The binder covers a mostly helical, lysine-rich surface of its target, including a short loop where a phenylalanine and a proline offer nonpolar contact. The target is an RNA polymerase sigma-70 region 4 domain-containing protein from Weissella, possibly a single domain of it, and the binder is an antibody Fv. All structures and binding effects here are computed rather than measured, and they may be mistaken.

Target sequence: MAISKIFYEYFSGRYSINLKLCDITLNRLNISDATASVYNELKELINRQSETIETTLKVFPKDNQDIITKSYGKDKLTADALAKMYNTTPNHINKVRQKFTQSYKKNGGDVTSHHDILAKLH

Starting binder: VH: QVQLVQSGAEVKETGESLNISCKVSGNSFSGSSSSWVRQMPGNGLEWMGRIFERDSETNYRPSFQGHVTISADKSTSTAYLQWRSLKASDTAMYYCARGFYYGSSSSSDLIIILIWGQGTMVTVSS VL: EIVMTQSPLTLPVTPGAPASISCRSSQSLLGSDGDDILDWYLQKPGQSPQLLIYLASNLDSGVPDRFSGSGSGTDFTLKISRVEAEDVGVYYCMQNGEYSDFGQGTRLEIK

In silico complex, binder last:
């Protein structure tokens, strides 16, 4: 599975929105135990993935933290654009991204799809 | 926010066994390794060894090999330091520390120790 | 194992003055991708160690910018541009490879 989707959704702000949607759903008056269980599982997954992303990012050199944030943020800056900004090559930018993906995995990053959790509802 | 919470202070006698623990608190069990660091009274920091979370492989400083056992339980997000038979020279402060994978060189993983526990004081009397 | 040698071992400093701590390794700490695997920790009195600087020159989040790290290969330096009372403690350099080897520590004192 493309782990980059997790990074795109995290750094673009989608995870924050998804947490709010979980809270709204969990506050429904007549929510079933089965539905509540699925949304609690999704909240836990979002929080686990977010924590691992942040702790993985914290140990990167500061310029590489910026490269990752901008690569997956709302602007989705290309390797070419970032290479210009940092006076380096697109190959170097791509290696930083690859390093981040590998580091996320090795730091115990959860790769479970949010869709797979929600599919338990139907 | 990830925190490491260690078990409480211990007062033991020589020859007794001991198992001290270090639990990761927070939303996830992030990190690639747990290390144990000794600080004898009035002395500096001394790395004892680490356990890698992926495969439970351990790596000990040679002077501690065979004297202590480092282990982990992934289901409880807890690392352990164990002695089968304590010596008076084991009197020290013991820190656990969580290492995070940054990348790799041609032959090894590159780890940064980012998060430290509060320490466990162990006093061994003869 | 890599021997990490710090100097000085005790560093008395007047408040507001700069401070500089040297760390030398018995082997090069330069990794194949160009990063020096050398970190600096501060242990304040009665506290656990805390990361200050990683990969020779990167400040951990929340560390004041009066701290800086420099050097490459075998010679590294931590500098404090203006020492404050809260900076008192023992500073350790550490390399992280097969083992994690600490320097002896440098005790920063206000005089």
């Amino acid at each position: 599975m493309a782990i980059s989707k997790i990074f795109y959704e995290y750094f673009s702000g989608r995870y924050s929105i998804n947490l709010k949607l979980c809270d709204i759903t969990l506050n429904r008056l007549n929510i079933s135990d089965a539905t509540a269980s699925v949304y609690n599982e999704l909240k836990e997954l979002i929080n686990r993935q977010s924590e691992t992303i942040e702790t993985t990012l914290k140990v990167f050199p500061k310029d590489n933290q910026d490269i990752i944030t901008k690569s997956y943020g709302k602007d989705k800056l290309t390797a070419d654009a970032l290479a210009k900004m940092y006076n380096t090559t697109p190959n170097h930018i791509n290696k930083v991204r690859q390093k981040f993906t590998q580091s996320y995995k090795k730091n115990g990053g959860d790769v479970t799809s949010h869709h797979d959790i929600l599919a338990k509802l139907h | 926010q990830v925190q490491l919470v260690q078990s409480g202070a211990e007062v033991k006698e020589t020859g007794e066994s001991l198992n001290i623990s270090c639990k990761v608190s927070g939303n996830s069990f992030s990190g690639s390794s747990s290390s144990w660091v000794r600080q004898m009274p009035g002395n500096g920091l001394e790395w004892m060894g680490r356990i890698f979370e992926r495969d439970s492989e351990t790596n000990y400083r040679p002077s501690f090999q065979g004297h202590v056992t480092i282990s982990a339980d992934k289901s409880t997000s807890t690392a352990y330091l164990q002695w089968r038979s304590l010596k008076a020279s084991d009197t020290a402060m013991y820190y656990c520390a969580r290492g995070f994978y940054y990348g790799s060189s041609s032959s090894s993983d590159l780890i940064i120790i980012l998060i430290w526990g509060q320490g466990t004081m162990v006093t061994v009397s003869s | 194992e890599i021997v990490m040698t710090q100097s000085p071992l005790t560093l008395p400093v007047t408040p507001g003055a700069p401070a500089s701590i040297s760390c030398r390794s018995s082997q090069s700490l330069l990794g194949s991708d160009g990063d020096d695997i050398l970190d600096w920790y501060l242990q304040k009195p009665g506290q656990s160690p805390q990361l200050l600087i990683y990969l020779a020159s990167n400040l951990d989040s929340g560390v004041p910018d009066r701290f800086s790290g420099s050097g490459s290969g075998t010679d590294f330096t931590l500098k404090i541009s203006r020492v404050e009372a809260e900076d008192v403690g023992v500073y350790y350099c550490m390399q992280n490879g097969e083992y994690s080897d600490f320097g002896q520590g440098t005790r920063l004192e206000i005089k």

Binder residues carry H: for the heavy chain or L: for the light chain, and target residues have no prefix. Numbering runs sequentially along each chain, not by an antibody convention. Each variant is made from the best design so far, called the parent, and compared with it.

## L:Asp60

A colleague expects L:Asp60→Met to bind more poorly than the parent. Is that so?

No, predicted binding is comparable, and the parent stays. In CDR-L2, aspartate only grazes Lys58 and Lys62, and methionine does the same. An acid near lysines might seem valuable, but this one probably sits too far out to matter. Elsewhere, H:Tyr102 loses its contact and hydrogen bond with Lys99 at no evident cost.

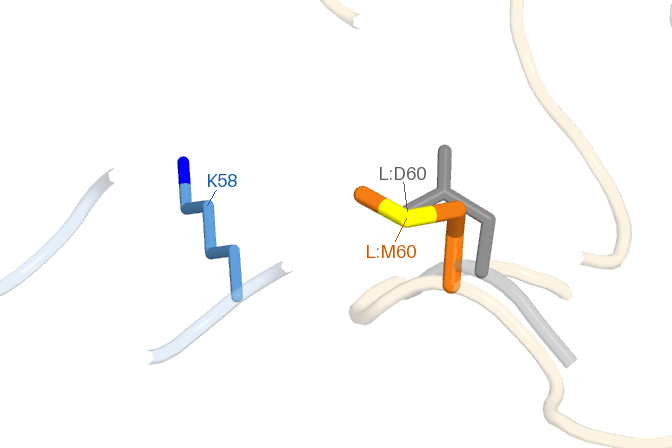
L:Asp60→Met beside the target's Lys58, with the old side chain in gray, the new one in orange and target residues in blue. The close-ups each come from a single predicted structure, whose polar contacts are dashed; the text goes by what most predictions agree on, which may be fewer bonds.

## H:Tyr102 and L:Tyr54

Briefly, what do H:Tyr102→Phe and L:Tyr54→Gly together do to binding?

They impair it severely in the prediction. H:Tyr102, in CDR-H3, lies against Val59, Phe60, Pro61 and Lys99, hydrogen-bonds to Lys99 and makes a backbone hydrogen bond to Ser103. Phenylalanine keeps only Val59 and Phe60.

The framework residue L:Tyr54 also covers Val59 and Phe60, and hydrogen-bonds to Gln65 and the backbone of Lys58 and Phe60. Glycine holds none of this. Stripping rings and hydroxyls from this patch probably explains the loss, though the two edits' shares cannot be separated.

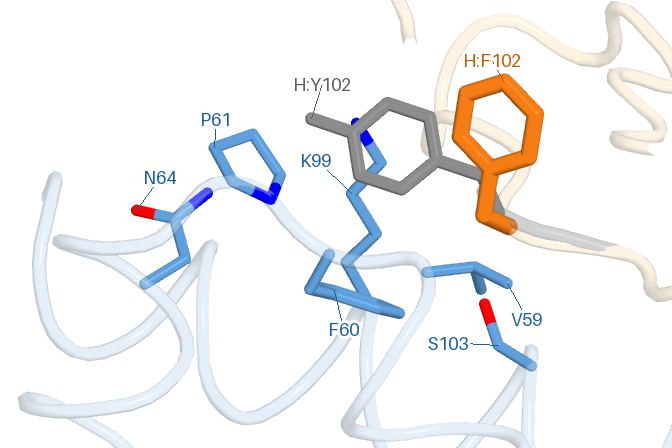
H:Tyr102→Phe with the target's Val59, Phe60, Pro61, Lys99 and Ser103.

## L:Asn58

Would the L:Asn58→His variant bind more weakly than the parent, or more strongly?

Far more weakly, the prediction says. This CDR-L2 asparagine rests on Pro61 and hydrogen-bonds to the backbone of Lys62. Histidine still reaches the proline but loses the bond, perhaps because its ring cannot place a polar group where the small amide does.

The heavy chain's contacts shift too. H:Asn27 and H:Ser28 gain backbone hydrogen bonds to Glu51, while H:Ser30 lets go of Thr52, H:Phe100 of Val59, and H:Tyr102 loses its bond to Lys99.

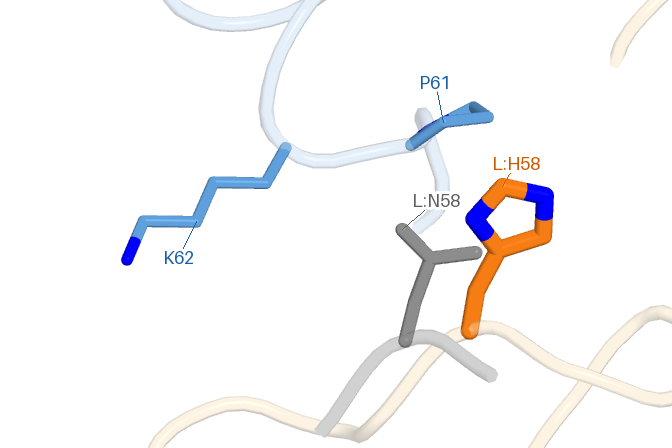
L:Asn58→His with the target's Pro61 and Lys62.

## L:Asn58 again

Is it true that L:Asn58→Ile binds more poorly than the parent?

Yes, predicted binding is much poorer. The variant cannot be placed reliably on the target, so its contacts are unknown. Isoleucine might seem a good partner for Pro61, but its side chain cannot hydrogen-bond to the Lys62 backbone. Together with the histidine result, this suggests that nonpolar contact alone is not enough here.

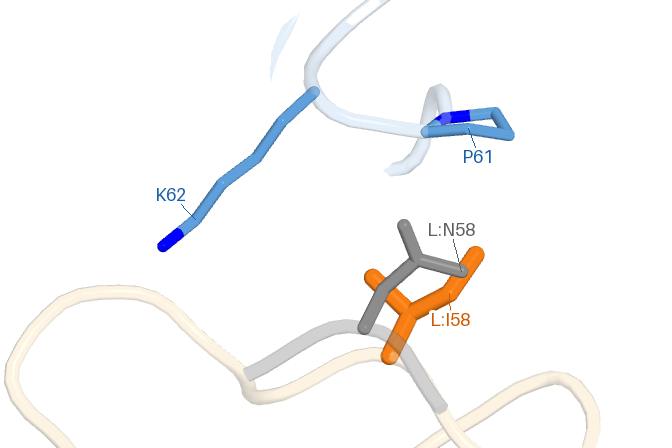
L:Asn58→Ile with the target's Pro61 and Lys62.

## H:Asn27 and H:Ile112

In short, how do H:Asn27→Trp and H:Ile112→Tyr affect binding?

They are predicted to damage it badly. In the parent, H:Asn27 of CDR-H1 just brushes Arg48, and H:Ile112 of CDR-H3 sits against Val59, a natural pairing of aliphatic side chains. With both replaced by large aromatics, no dependable binding arrangement emerges. Crowding is a plausible cause, but either edit could be responsible.

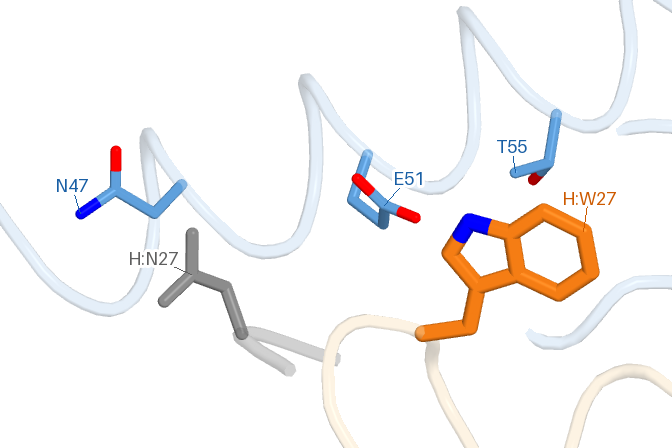
H:Asn27→Trp, laid onto the parent's pose, with the target's Asn47, Glu51 and Thr55.

## H:Asp109

Would H:Asp109→Val weaken binding or strengthen it?

Weaken it, according to the prediction. This CDR-H3 aspartate forms a salt bridge with Lys106, whereas valine has no lasting contact with the target.

Other contacts rearrange: H:Ser28 and H:Gly103 gain backbone hydrogen bonds to Glu51 and Ser103, H:Ser30 loses Thr52, and H:Arg54 is no longer close to the like-charged Lys106. The gains apparently do not make up for the missing charge pair.

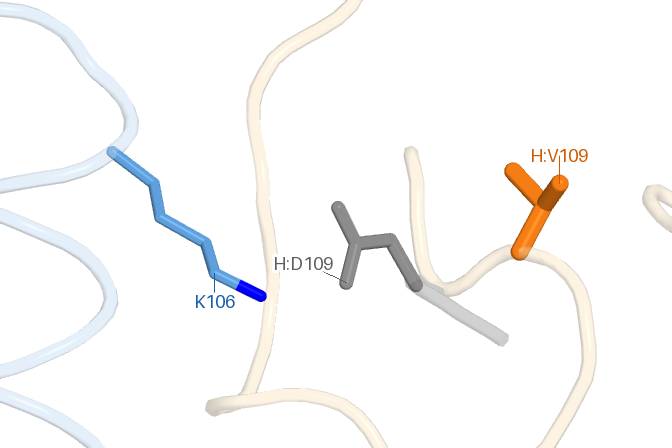
H:Asp109→Val with the target's Lys106.

## H:Asp109 again

My colleague thinks H:Asp109→Glu binds less well than the parent. Do you agree?

No, the two are predicted to bind about equally, so aspartate stays. Glutamate is one carbon longer yet keeps the salt bridge with Lys106, whose flexible side chain can probably adjust. Set beside valine, this suggests that negative charge matters more here than exact length.

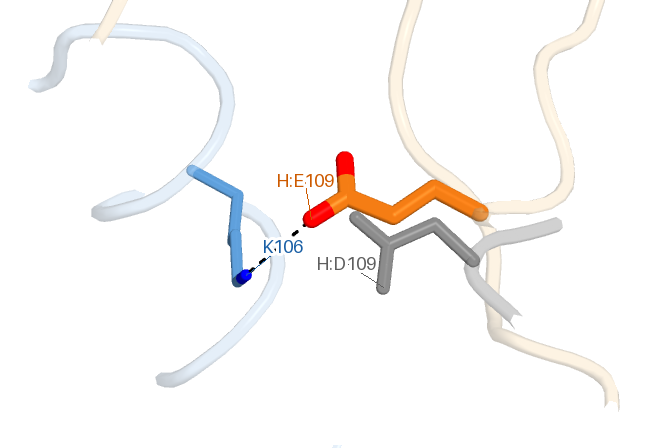
H:Asp109→Glu with the target's Lys106.

## H:Gly31 and H:Tyr101

What is the short verdict on H:Gly31→Asn with H:Tyr101→Trp?

The pair impairs predicted binding. In CDR-H1, asparagine keeps glycine's backbone-to-backbone hydrogen bond with Asn107 and adds contact with Gly108. In CDR-H3, tryptophan keeps tyrosine's backbone bond to Asn107 and its contact with Lys106, but trades Ser103 for closer contact with Asn107.

Several hydrogen bonds appear elsewhere, while H:Ser30 loses Thr52 and H:Phe100 loses Val59. These mixed changes do not clearly explain the decline, and neither edit can be singled out.

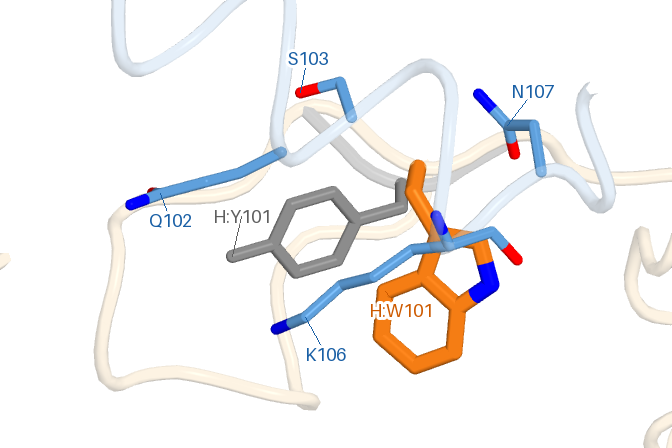
H:Tyr101→Trp with the target's Gln102, Ser103, Lys106 and Asn107.

## L:Leu59

Would L:Leu59→Glu bind more weakly or more strongly than the parent?

Probably neither: the prediction is roughly equal, and leucine is retained. This CDR-L2 residue hydrogen-bonds to Lys62 through its backbone, which glutamate does equally well. The new acid forms no salt bridge, so the side chain seems to contribute little.

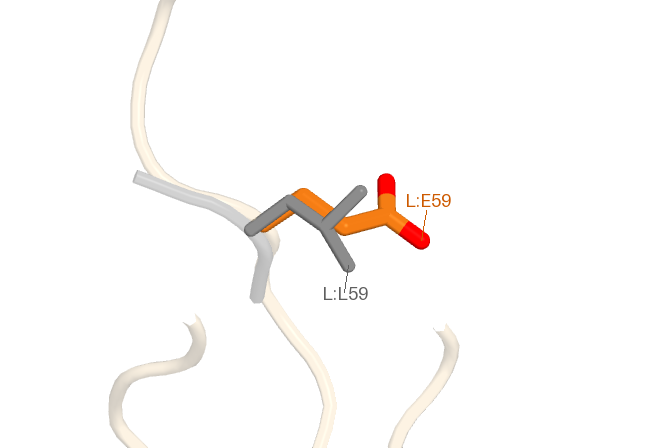
L:Leu59→Glu, with no target residue near enough to be drawn.

## H:Ser32

Is a colleague right to expect poorer binding from H:Ser32→Gly?

No, it is predicted to bind more strongly, and it becomes the parent. Serine and glycine alike only skim Lys106 and Asn107 from CDR-H1, so the changes lie elsewhere. H:Tyr101 settles against Asn107, H:Gly103 gains a backbone hydrogen bond to Ser103, and H:Arg54 is no longer near the like charge of Lys106. Hydrogen bonds from H:Ser30 to Thr52 and from H:Gly31 to Asn107 disappear.

Glycine may give the neighboring loops room to seat better. Similar shifts occur in variants with weaker predicted binding, however, so they are not a full explanation.

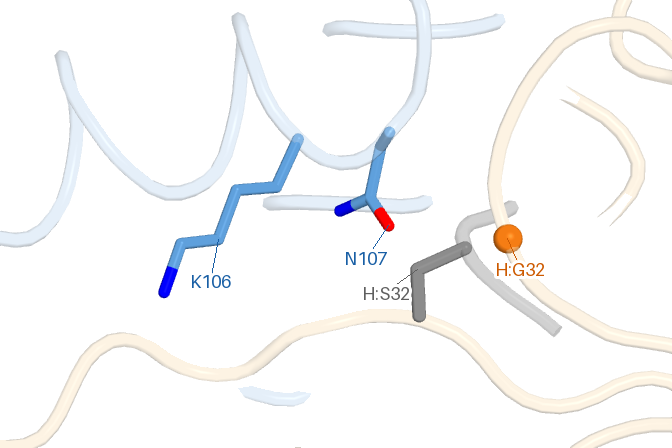
H:Ser32→Gly with the target's Lys106 and Asn107.

## H:Tyr101

Briefly, what does H:Tyr101→Glu do to binding?

It impairs it in the model, and tyrosine stays. Tyrosine now lies against Lys106 and Asn107. Glutamate keeps the Lys106 contact and the backbone hydrogen bond to Asn107, but no longer rests against Asn107 and forms no salt bridge. New contacts from H:Arg54 to the Lys106 backbone and from H:Leu114 to Val59 do not compensate.

A lysine offers a hydrocarbon stem as well as a charged tip. This position may face the stem, where an unpaired acid would be costly to shield from water.

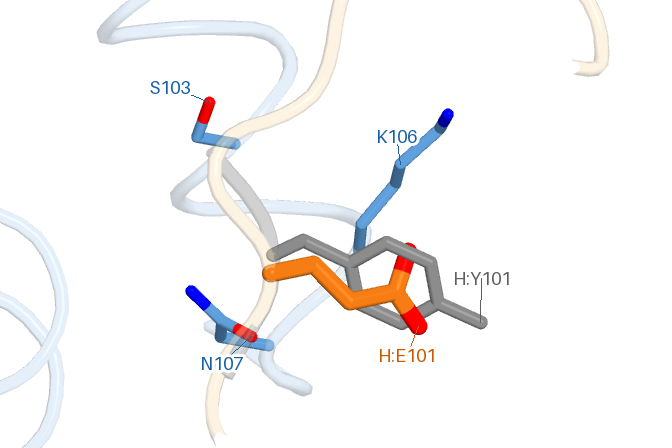
H:Tyr101→Glu with the target's Ser103, Lys106 and Asn107.

## L:Asn58 and L:Ser61

Would L:Asn58→Leu combined with L:Ser61→Gln make binding weaker or stronger?

Much weaker, by prediction, and the complex is too uncertain for its contacts to be read. In the parent, L:Ser61 of CDR-L2 has only marginal contact with Lys62, while L:Asn58 holds Pro61 and the Lys62 backbone. Leucine resembles asparagine in shape but lacks its amide. The earlier edits at this position make it the likelier cause, although the glutamine is not tested alone.

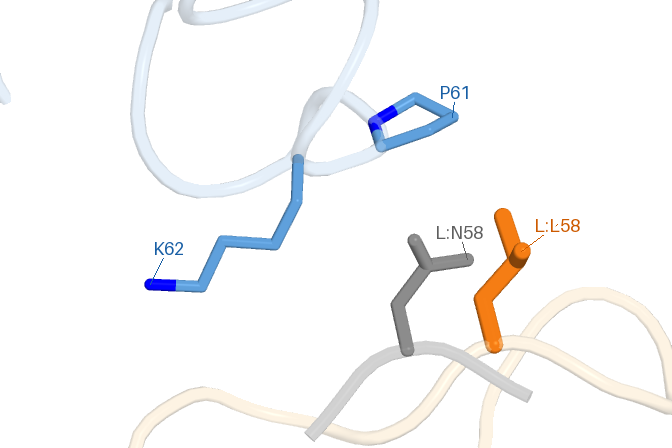
L:Asn58→Leu with the target's Pro61 and Lys62.

## H:Gly103

Does H:Gly103→Val bind more poorly than the parent, as my colleague suspects?

No, predicted binding is stronger, and the edit is carried forward. In CDR-H3, glycine offers only a backbone hydrogen bond to the target's Ser103. Valine keeps it and adds side-chain contact with Gln102, Ser103 and Lys106. H:Asp109 also nestles against Lys106, while L:Asp35 loses its salt bridge with Lys99.

Valine probably fills an empty space against the helix, and its branched side chain may also steady the loop.

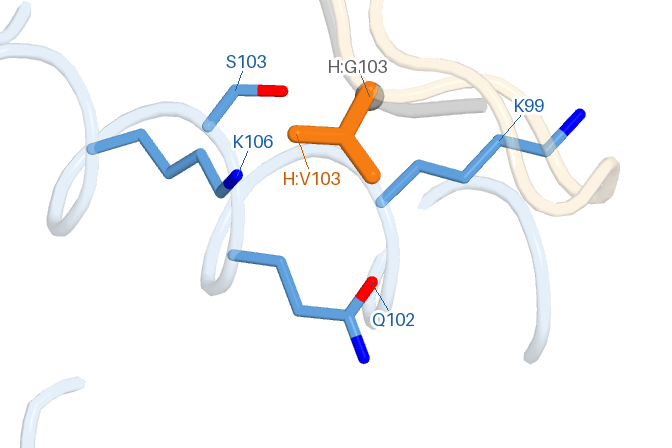
H:Gly103→Val with the target's Lys99, Gln102, Ser103 and Lys106.

## H:Phe52 and L:Ile37

What do H:Phe52→Tyr and L:Ile37→Asn do to binding?

They improve it in the prediction, and both enter the parent. Neither the CDR-H2 position nor the CDR-L1 position touches the target consistently, before or after, so contacts do not explain the gain. Both edits add polarity and might influence how the loops sit, but that is conjecture, and their effects cannot be separated.

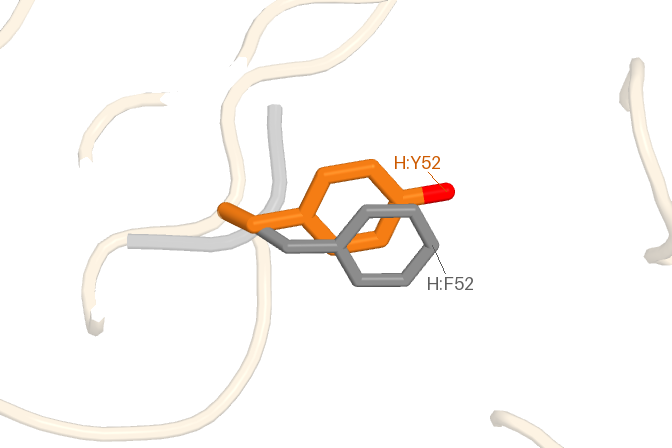
H:Phe52→Tyr, with no target residue close enough to be shown.

## H:Tyr101 again

Would H:Tyr101→Leu bind more weakly than the parent, or more strongly?

Probably neither, as predicted binding is about level, and the parent is kept. Leucine preserves the Lys106 contact and the backbone hydrogen bond to Asn107, but no longer lies against Asn107. Glutamate shows the same pattern in an earlier parent and fares worse, which suggests that nonpolar character matters more here than the ring or the extra contact.

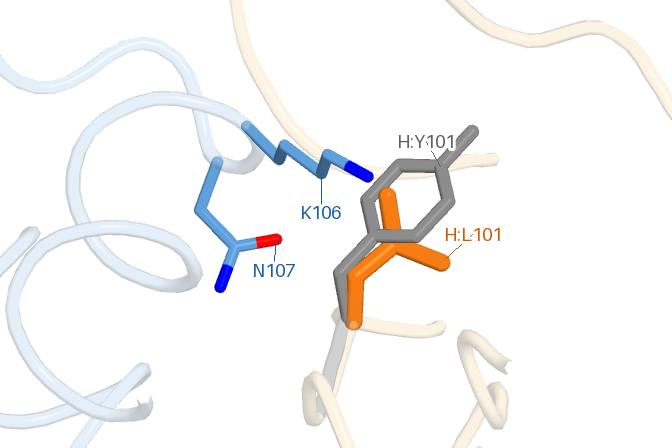
H:Tyr101→Leu with the target's Lys106 and Asn107.

## The resulting design

The best design carries H:Ser32→Gly, H:Phe52→Tyr, H:Gly103→Val and L:Ile37→Asn. It is predicted to bind far better than the starting binder, and its interface is modelled with confidence.

Final binder: VH: QVQLVQSGAEVKETGESLNISCKVSGNSFSGGSSSWVRQMPGNGLEWMGRIYERDSETNYRPSFQGHVTISADKSTSTAYLQWRSLKASDTAMYYCARGFYYVSSSSSDLIIILIWGQGTMVTVSS VL: EIVMTQSPLTLPVTPGAPASISCRSSQSLLGSDGDDNLDWYLQKPGQSPQLLIYLASNLDSGVPDRFSGSGSGTDFTLKISRVEAEDVGVYYCMQNGEYSDFGQGTRLEIK

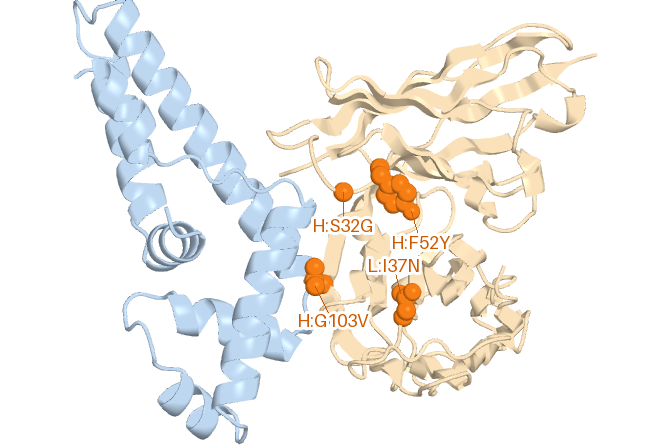
The whole final complex, with the target in pale blue, the binder in pale orange and the side chains that differ from the start as orange spheres.

## What the target wants

The predictions favor firm coverage of Val59, Phe60 and Pro61. H:Tyr102 and L:Tyr54 supply aromatic rings, supported by the aliphatic H:Ile112, H:Leu114 and L:Leu55. Beside them, L:Asn58 appears to need its small amide for the Lys62 backbone.

Along the helix from Lys99 to Asn107, they favor a compact nonpolar side chain at H:103, tyrosine or leucine at H:101, and either acid at H:109 to pair with Lys106. L:Asp33 pairs with Lys99 and H:Phe100 spans Thr55 and Asn107, though neither is tested by an edit. Glycine is preferred to serine at H:32, and H:Tyr52 with L:Asn37 helps as a pair.

The predictions argue against replacing L:Asn58 with histidine or an aliphatic residue, trimming H:Tyr102 and L:Tyr54 together, or removing the charge at H:109. They also disfavor enlarging H:27 with H:112, or H:31 with H:101. Despite the target's many lysines, an acid seems useful only where it forms a salt bridge: it makes little difference at L:59 or L:60 and lowers predicted binding at H:101.